The starting design was a 92-residue minibinder that lay with two helices against a bacterial cytochrome c domain-containing protein.

Target sequence: MKKNNMKYIITLVALVVLTSCGDSKKETKATTPIPKKEIKKTPLEASVARGREIYRENCVTCHMTSGKGVPGAFPPLNPSNWLTEKRTESIHAVKYGLKGPIEVNGQSYDNIMLSLGLENDEVVDVMNYTIQTWNSGDIVTLEEVEAVEK

Starting binder sequence: GPLTPEQQLEELLAKLQHQFAVSQLQAAMYWEFADEVQADANRAQRAGELKKARDLERLAAKHRGLAREAEGNAREVLREIRETIAKLEKFN

In silico complex, binder last:
Amino acid sequence: MKKNNMKYIITLVALVVLTSCGDSKKETKATTPIPKKEIKKTPLEASVARGREIYRENCVTCHMTSGKGVPGAFPPLNPSNWLTEKRTESIHAVKYGLKGPIEVNGQSYDNIMLSLGLENDEVVDVMNYTIQTWNSGDIVTLEEVEAVEK
Amino acid sequence: GPLTPEQQLEELLAKLQHQFAVSQLQAAMYWEFADEVQADANRAQRAGELKKARDLERLAAKHRGLAREAEGNAREVLREIRETIAKLEKFN
């Protein structure tokens, strides 16, 4: 039979003999386990994580989970030259909605984006999510979002 | 050369018809999302997950409001379509 279960392995004595004592010198350093570094999200990573949920609740309906939008109807965010080159205008669109003709990635759109009723800190977070996930750019800050007025 | 007045109205009409279709699509997508979230809220309620159910109810209600706003936009665009058609009828 296999060793199914020799789970009663008799402790063969540890031949670890125990010489005890010696004074084990305390190599305190060597005896402390290396502490596992606590993995903390940076402020940007935390903003992106909150922004992902805000995106799922408010933006995915039109721009889709992938951020690719709908051709002819809703522009892409993945990628979007607006998020990289027209960042202030993008913040304005999220805060206040958008109407009138625009061009995104060389394609024309002239449809209405509704104001979504987001608070400024939510705008920060969703902008960081869309920029960091599908585009590139510096961190969006609350000061930057607050400076964009109607 | 430049568009005639009749051609300008025809281009405006085509743009408005597209905007109307997009506004209707937007409304339908908000209604559908709200219905799906409402179904999730109902499941959470039956499972005893009461905070989750309340949060989902609020999200569904928000999207129903967005759907109604998109419907209002569609009605406005439809009014502009009717006005544009009336102007085009003056050219025969």

The structures and binding effects described here, however plausible, were all computed and not measured.

On the binder's first helix, K15 formed a salt bridge with target D110, while H18, Q19 and Q26 hydrogen-bonded to the target backbone at G72, D110 and I112, respectively. Binder V22, L25 and Q26 gathered around target F74, and M29 and Y30 rested on target T61. On the second helix, L59, K62 and H63 met the target around E57 and N58, and L66, E69 and N73 covered the target loop carrying I112, L114 and L116.

In the first step, Q19Y was predicted to reduce affinity relative to the starting design. The glutamine had hydrogen-bonded to the backbone of target D110, a bond that a bulkier, more rigid tyrosine may have been unable to reproduce. The variant could not be placed reliably on the target, so its contacts were unknown. The starting sequence remained the working design, the one on which the next substitution was made.

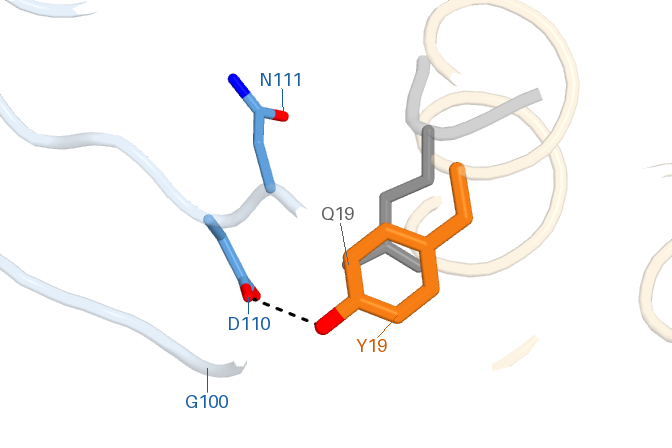
Binder substitution Q19Y near target G100, D110 and N111, with the old side chain in gray, the new one in orange and target residues in blue. Only one of the repeated predictions is pictured each time, with dashes for its possible hydrogen bonds; a bond that most other predictions lack is treated as absent in the text.

For V77F, on the second helix, the computed outcome was strongly positive for binding. Valine had made no consistent contact with the target, whereas phenylalanine lay against target I112. The larger side chain probably spanned a gap that valine could not, burying more nonpolar surface. V77F entered the working design.

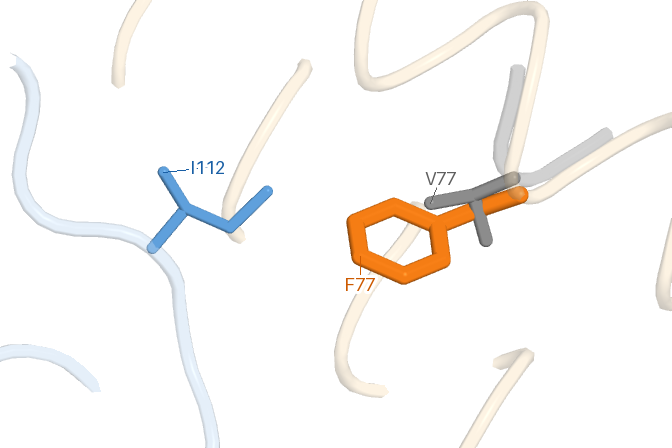
Binder substitution V77F beside target I112.

Given Y30H, the binder was expected to bind about as well as before. In the working design, the tyrosine only grazed target T61, C62, L114 and L116, and the histidine settled against T61. Exchanging one polar ring for another apparently mattered little at this loosely fitted position, and the substitution was not kept.

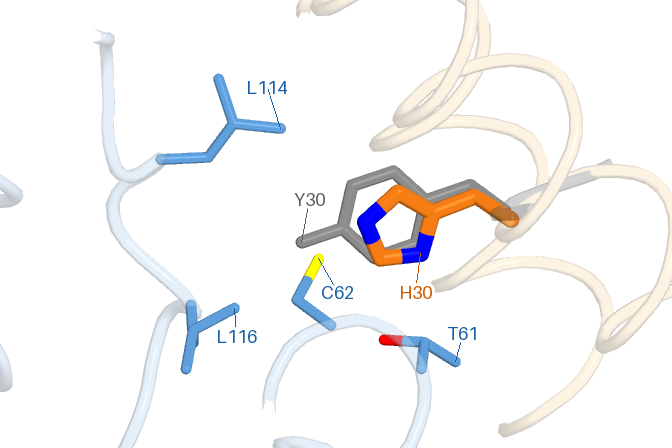
Binder substitution Y30H with target T61, C62, L114 and L116.

The D55H variant, modelled in complex with the target, appeared to be a stronger binder. Aspartate at this second-helix position had no stable partner on the target, but histidine formed a hydrogen bond to target E57. The gain may have come from that bond, from removing a negative charge near the glutamate, or from both. D55H was carried forward alongside V77F.

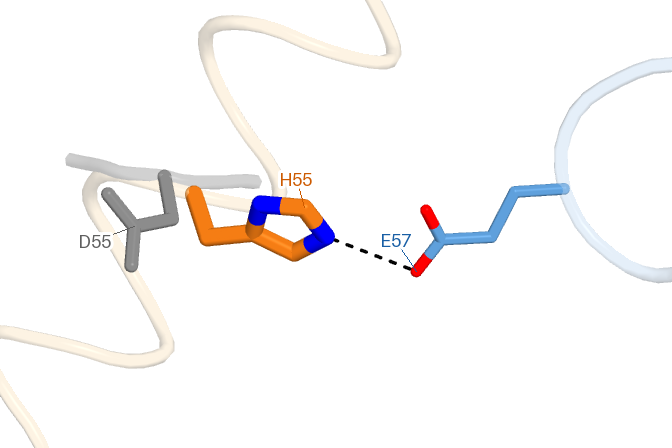
Binder substitution D55H beside target E57.

Applied to the working design, E11V was predicted to be neutral for binding. Neither glutamate nor valine at this first-helix position made lasting contact with the target, which probably explained why losing the charge had so little effect. The working design kept E11.

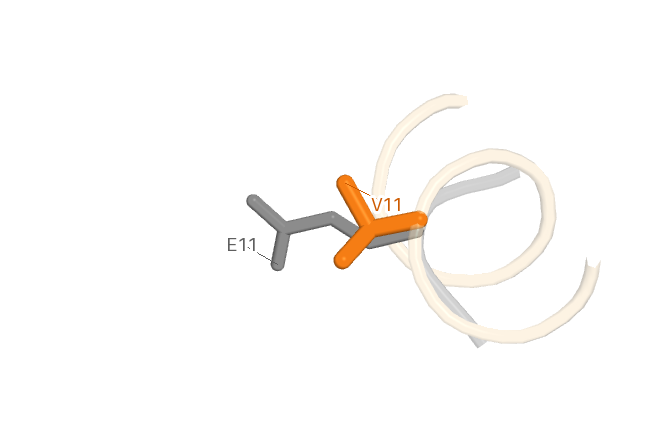
Binder substitution E11V, with no target residue near enough to be drawn.

The prediction for the Y30F variant was that it bound about as well as the working design. Tyrosine had rested on target T61, and phenylalanine extended that contact to C62 and L114. The hydroxyl group thus seemed dispensable, but the wider contact brought no evident benefit, and Y30F was set aside.

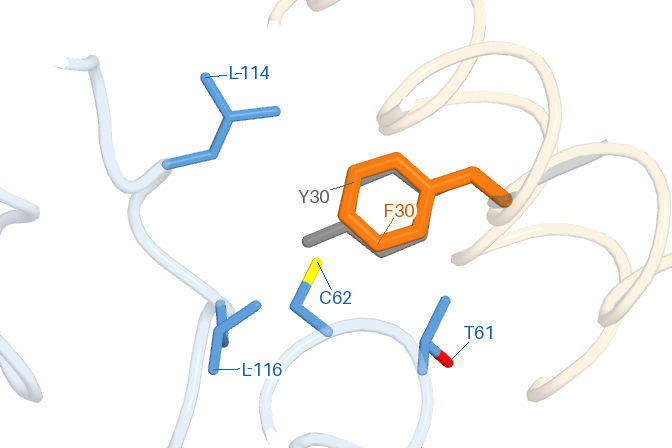
Binder substitution Y30F with target T61, C62, L114 and L116.

F33K, compared with the working design, was predicted to preserve affinity. The first-helix phenylalanine had lain against target E57, while the lysine put a positive charge near target R56, and binder L25 lost its contact with target F74. These changes looked unfavorable and did not account for the unchanged result. F33 was retained.

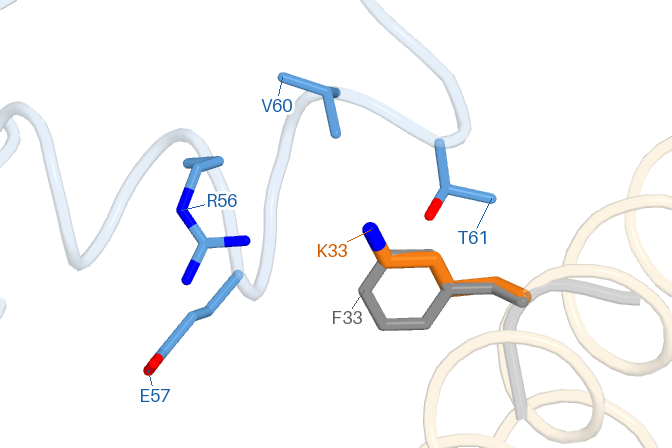
Binder substitution F33K with target R56, E57, V60 and T61.

For L59H, H63N and A70Y together, the computed outcome was strongly negative for binding. Along the second helix, L59 had leaned on target E57, H63 had hydrogen-bonded to its backbone, and A70 had just reached target L114. No dependable model of the new complex emerged. Tyrosine may have been too large for the alanine's space, or the hold on E57 may have weakened, but the step could not separate these possibilities. None of the three was kept.

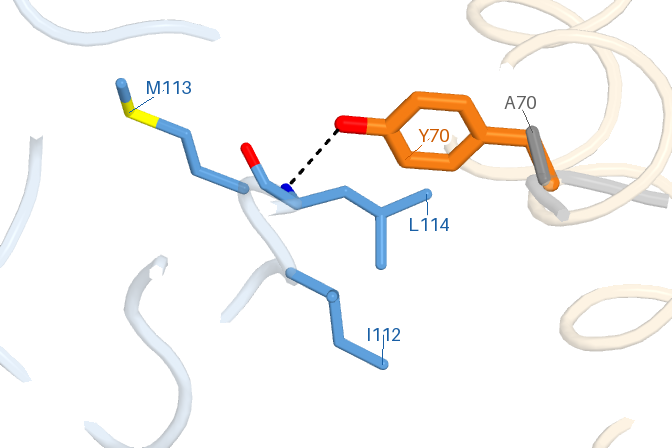
Binder substitution A70Y with target I112, M113 and L114.

Given Y30Q, F33I and F77L, the binder was expected to bind far more weakly. The aromatic rings removed had contacted target T61, E57 and I112, respectively, and the variant's position on the target was uncertain. Losing F77 was a plausible contributor in view of its earlier effect, although none of these replacements was tested alone. The set was discarded.

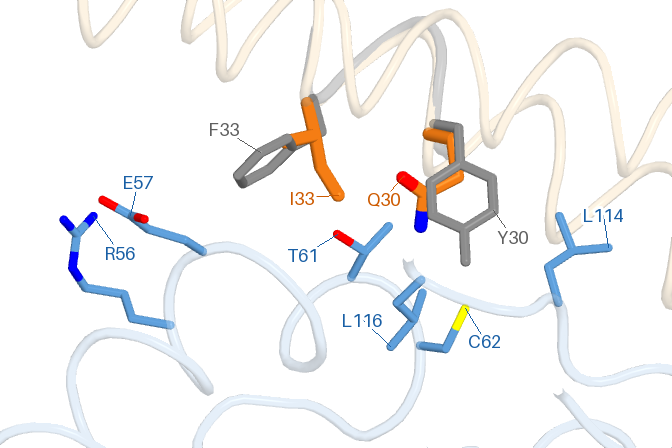
Binder substitutions Y30Q and F33I, overlaid on the earlier design's pose, near target R56, E57, T61 and L114.

The V22R variant, modelled on the target, appeared to be a much weaker binder. Valine had fitted among target A73, F74 and N111. Arginine still touched A73 and N111 but not F74, and binder H18 lost its hydrogen bond to the target G72 backbone. A new contact between binder Q26 and target L114 evidently did not compensate. The long, charged side chain seemed ill suited to this compact site, and V22 stayed.

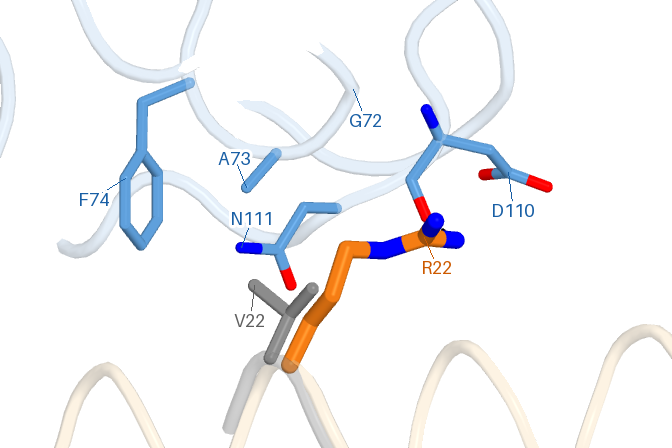
Binder substitution V22R with target G72, A73, F74, D110 and N111.

Applied together, M29H, K62H and H63Y were predicted to disfavor binding strongly. M29 had rested on target T61, K62 had hydrogen-bonded to target N58 and the L116 backbone, and H63 had bonded to the target E57 backbone. The variant had no well-defined placement. Disruption of the hydrogen bonds was a reasonable explanation, but no single substitution could be blamed, and the working design was unchanged.

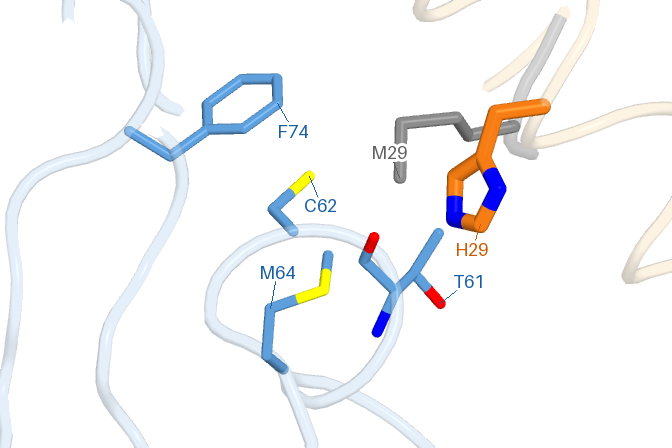
Binder substitution M29H, overlaid on the earlier design's pose, with target T61, C62, M64 and F74.

The prediction for the variant combining E11V, M29L and Y30H was that it bound better than the working design. Position 11 remained without a steady contact. Leucine at position 29 met target F74, where methionine had met T61, and H30 only brushed target T61, C62 and L114, where tyrosine had sat against T61. E11V and Y30H had each been neutral alone, which made the new nonpolar contact with F74 a possible cause. However, M29L was never tested separately, so the gain belonged to the combination. All three were carried forward.

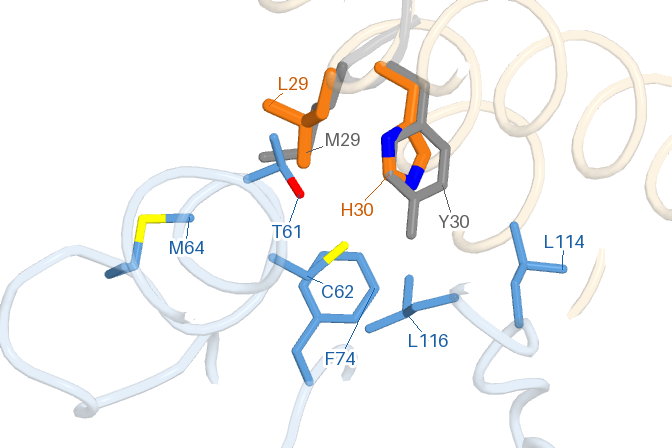
Binder substitutions M29L and Y30H with target T61, C62, M64, F74, L114 and L116.

V22W, compared with this new working design, was predicted to reduce affinity sharply. Tryptophan kept the contacts with target A73, F74 and N111 and also reached I112, hydrogen-bonding to its backbone. Elsewhere, however, the binder lost the K15 salt bridge to target D110, the H18 bond to target G72 and the L25 contact with target F74. As with arginine, a large side chain here probably displaced neighboring parts of the first helix. V22W was rejected.

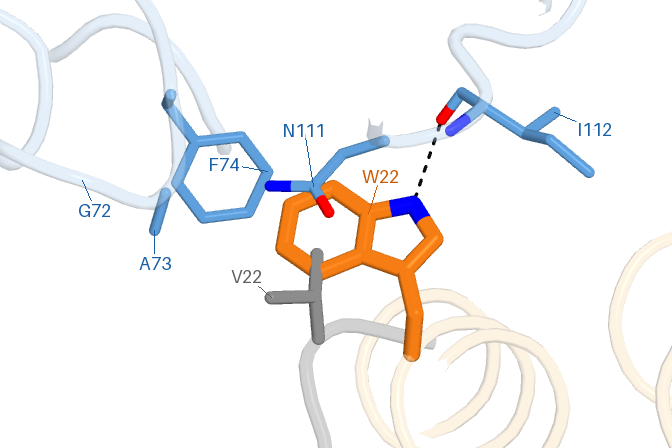
Binder substitution V22W with target G72, A73, F74, N111 and I112.

For Q19T, Q26V and F77W together, the computed effect on binding was strongly negative. Threonine preserved the hydrogen bond to the target D110 backbone, and tryptophan still lay against target I112. Valine at position 26 kept contact with target F74 but, lacking a polar group, lost the bond to the I112 backbone. That loss was the most visible candidate for the decline, although a poorer fit at either other position remained possible. The set was not adopted.

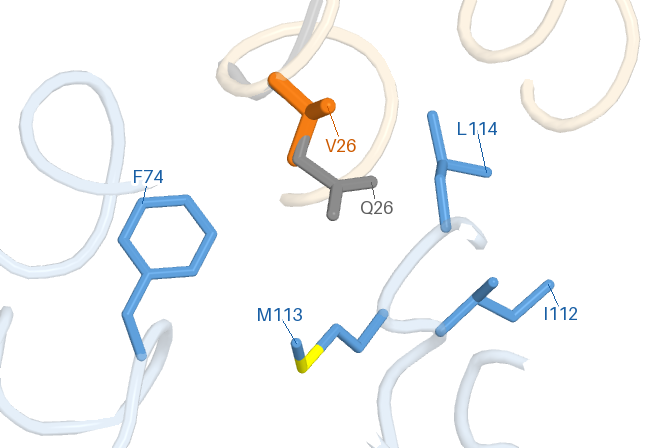
Binder substitution Q26V with target F74, I112, M113 and L114.

Given Q19G, L29Q and A70L, the binder was expected to bind much less well. The original residues had supplied a hydrogen bond to the target D110 backbone, nonpolar contact with target F74 and a glancing contact with target L114. The new complex was too uncertain to interpret. Glycine removed the bonding side chain and may have loosened the helix, glutamine made a nonpolar position polar, and leucine may have crowded the alanine's site. Their individual effects were unresolved, and none was retained.

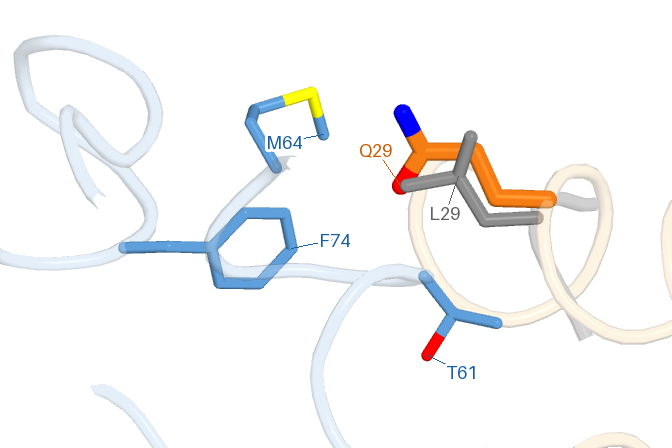
Binder substitution L29Q, overlaid on the earlier design's pose, with target T61, M64 and F74.

The E69D variant, modelled in the complex, seemed no different as a binder. Both glutamate and the shorter aspartate touched target L114, suggesting that this second-helix contact did not need the extra length. The working design kept E69.

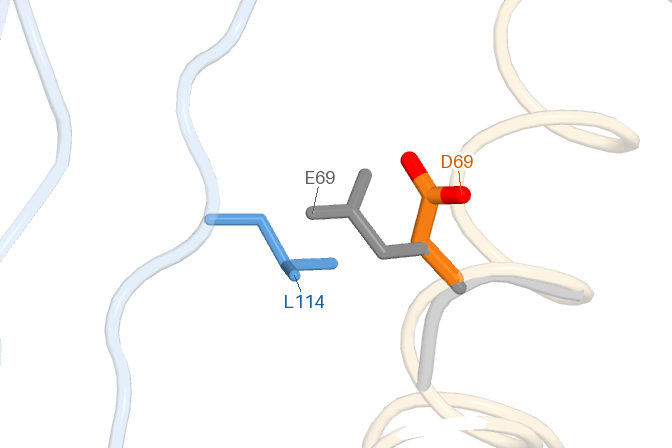
Binder substitution E69D beside target L114.

Applied to the working design, E89A was neutral for predicted binding. The position lay toward the binder's C-terminus, and neither glutamate nor alanine engaged the target consistently. The substitution was not carried forward.

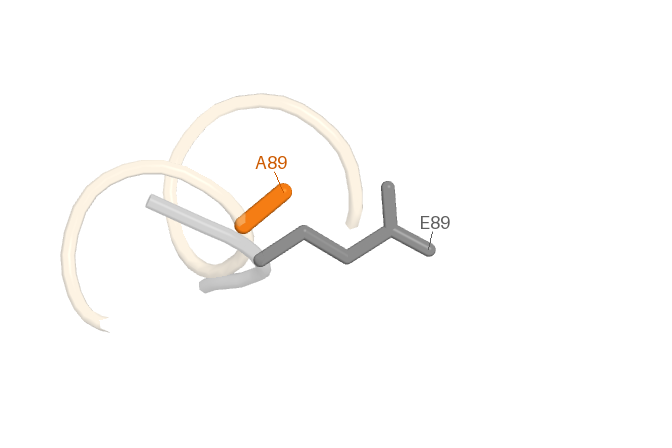
Binder substitution E89A, with no target residue near enough to be drawn.

The best design overall carried E11V, M29L, Y30H, D55H and V77F. It was predicted to bind far better than the starting design, and its interface was modelled with confidence.

Final binder sequence: GPLTPEQQLEVLLAKLQHQFAVSQLQAALHWEFADEVQADANRAQRAGELKKARHLERLAAKHRGLAREAEGNAREFLREIRETIAKLEKFN

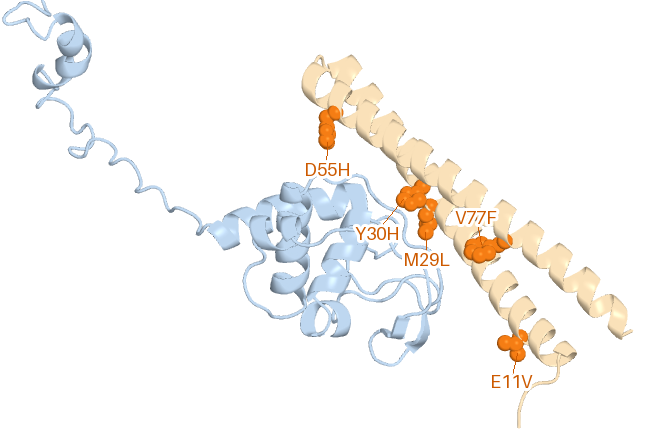
The whole final complex, with the target in pale blue, the binder in pale orange and the side chains that differ from the start as orange spheres.

Taken together, the predictions favored a binder that covered the target's hydrophobic loop residues with nonpolar side chains of suitable size. Around target F74, that meant a compact valine at binder position 22, accompanied in the best design by leucines at 25 and 29. Target I112 was better served by phenylalanine than by valine at binder position 77, the largest predicted gain of any step, while binder L66, which was never varied, covered target L114 and L116.

The favored design also held the target through polar side chains. Histidine was preferred to aspartate at binder position 55, opposite target E57. Binder K15 paired with target D110, and H18, Q19, Q26, K62 and H63 hydrogen-bonded to the target backbone, although of these only Q19 was varied alone. Binder positions 11, 30, 33, 69 and 89 tolerated the single substitutions tried, with no predicted benefit.

The predictions argued against large side chains at binder position 22, even one that added contacts, and against tyrosine at 19. Less certainly, because the evidence came from combined substitutions, they also favored keeping position 70 small and preserving the hydrogen-bonding side chains at 26, 62 and 63.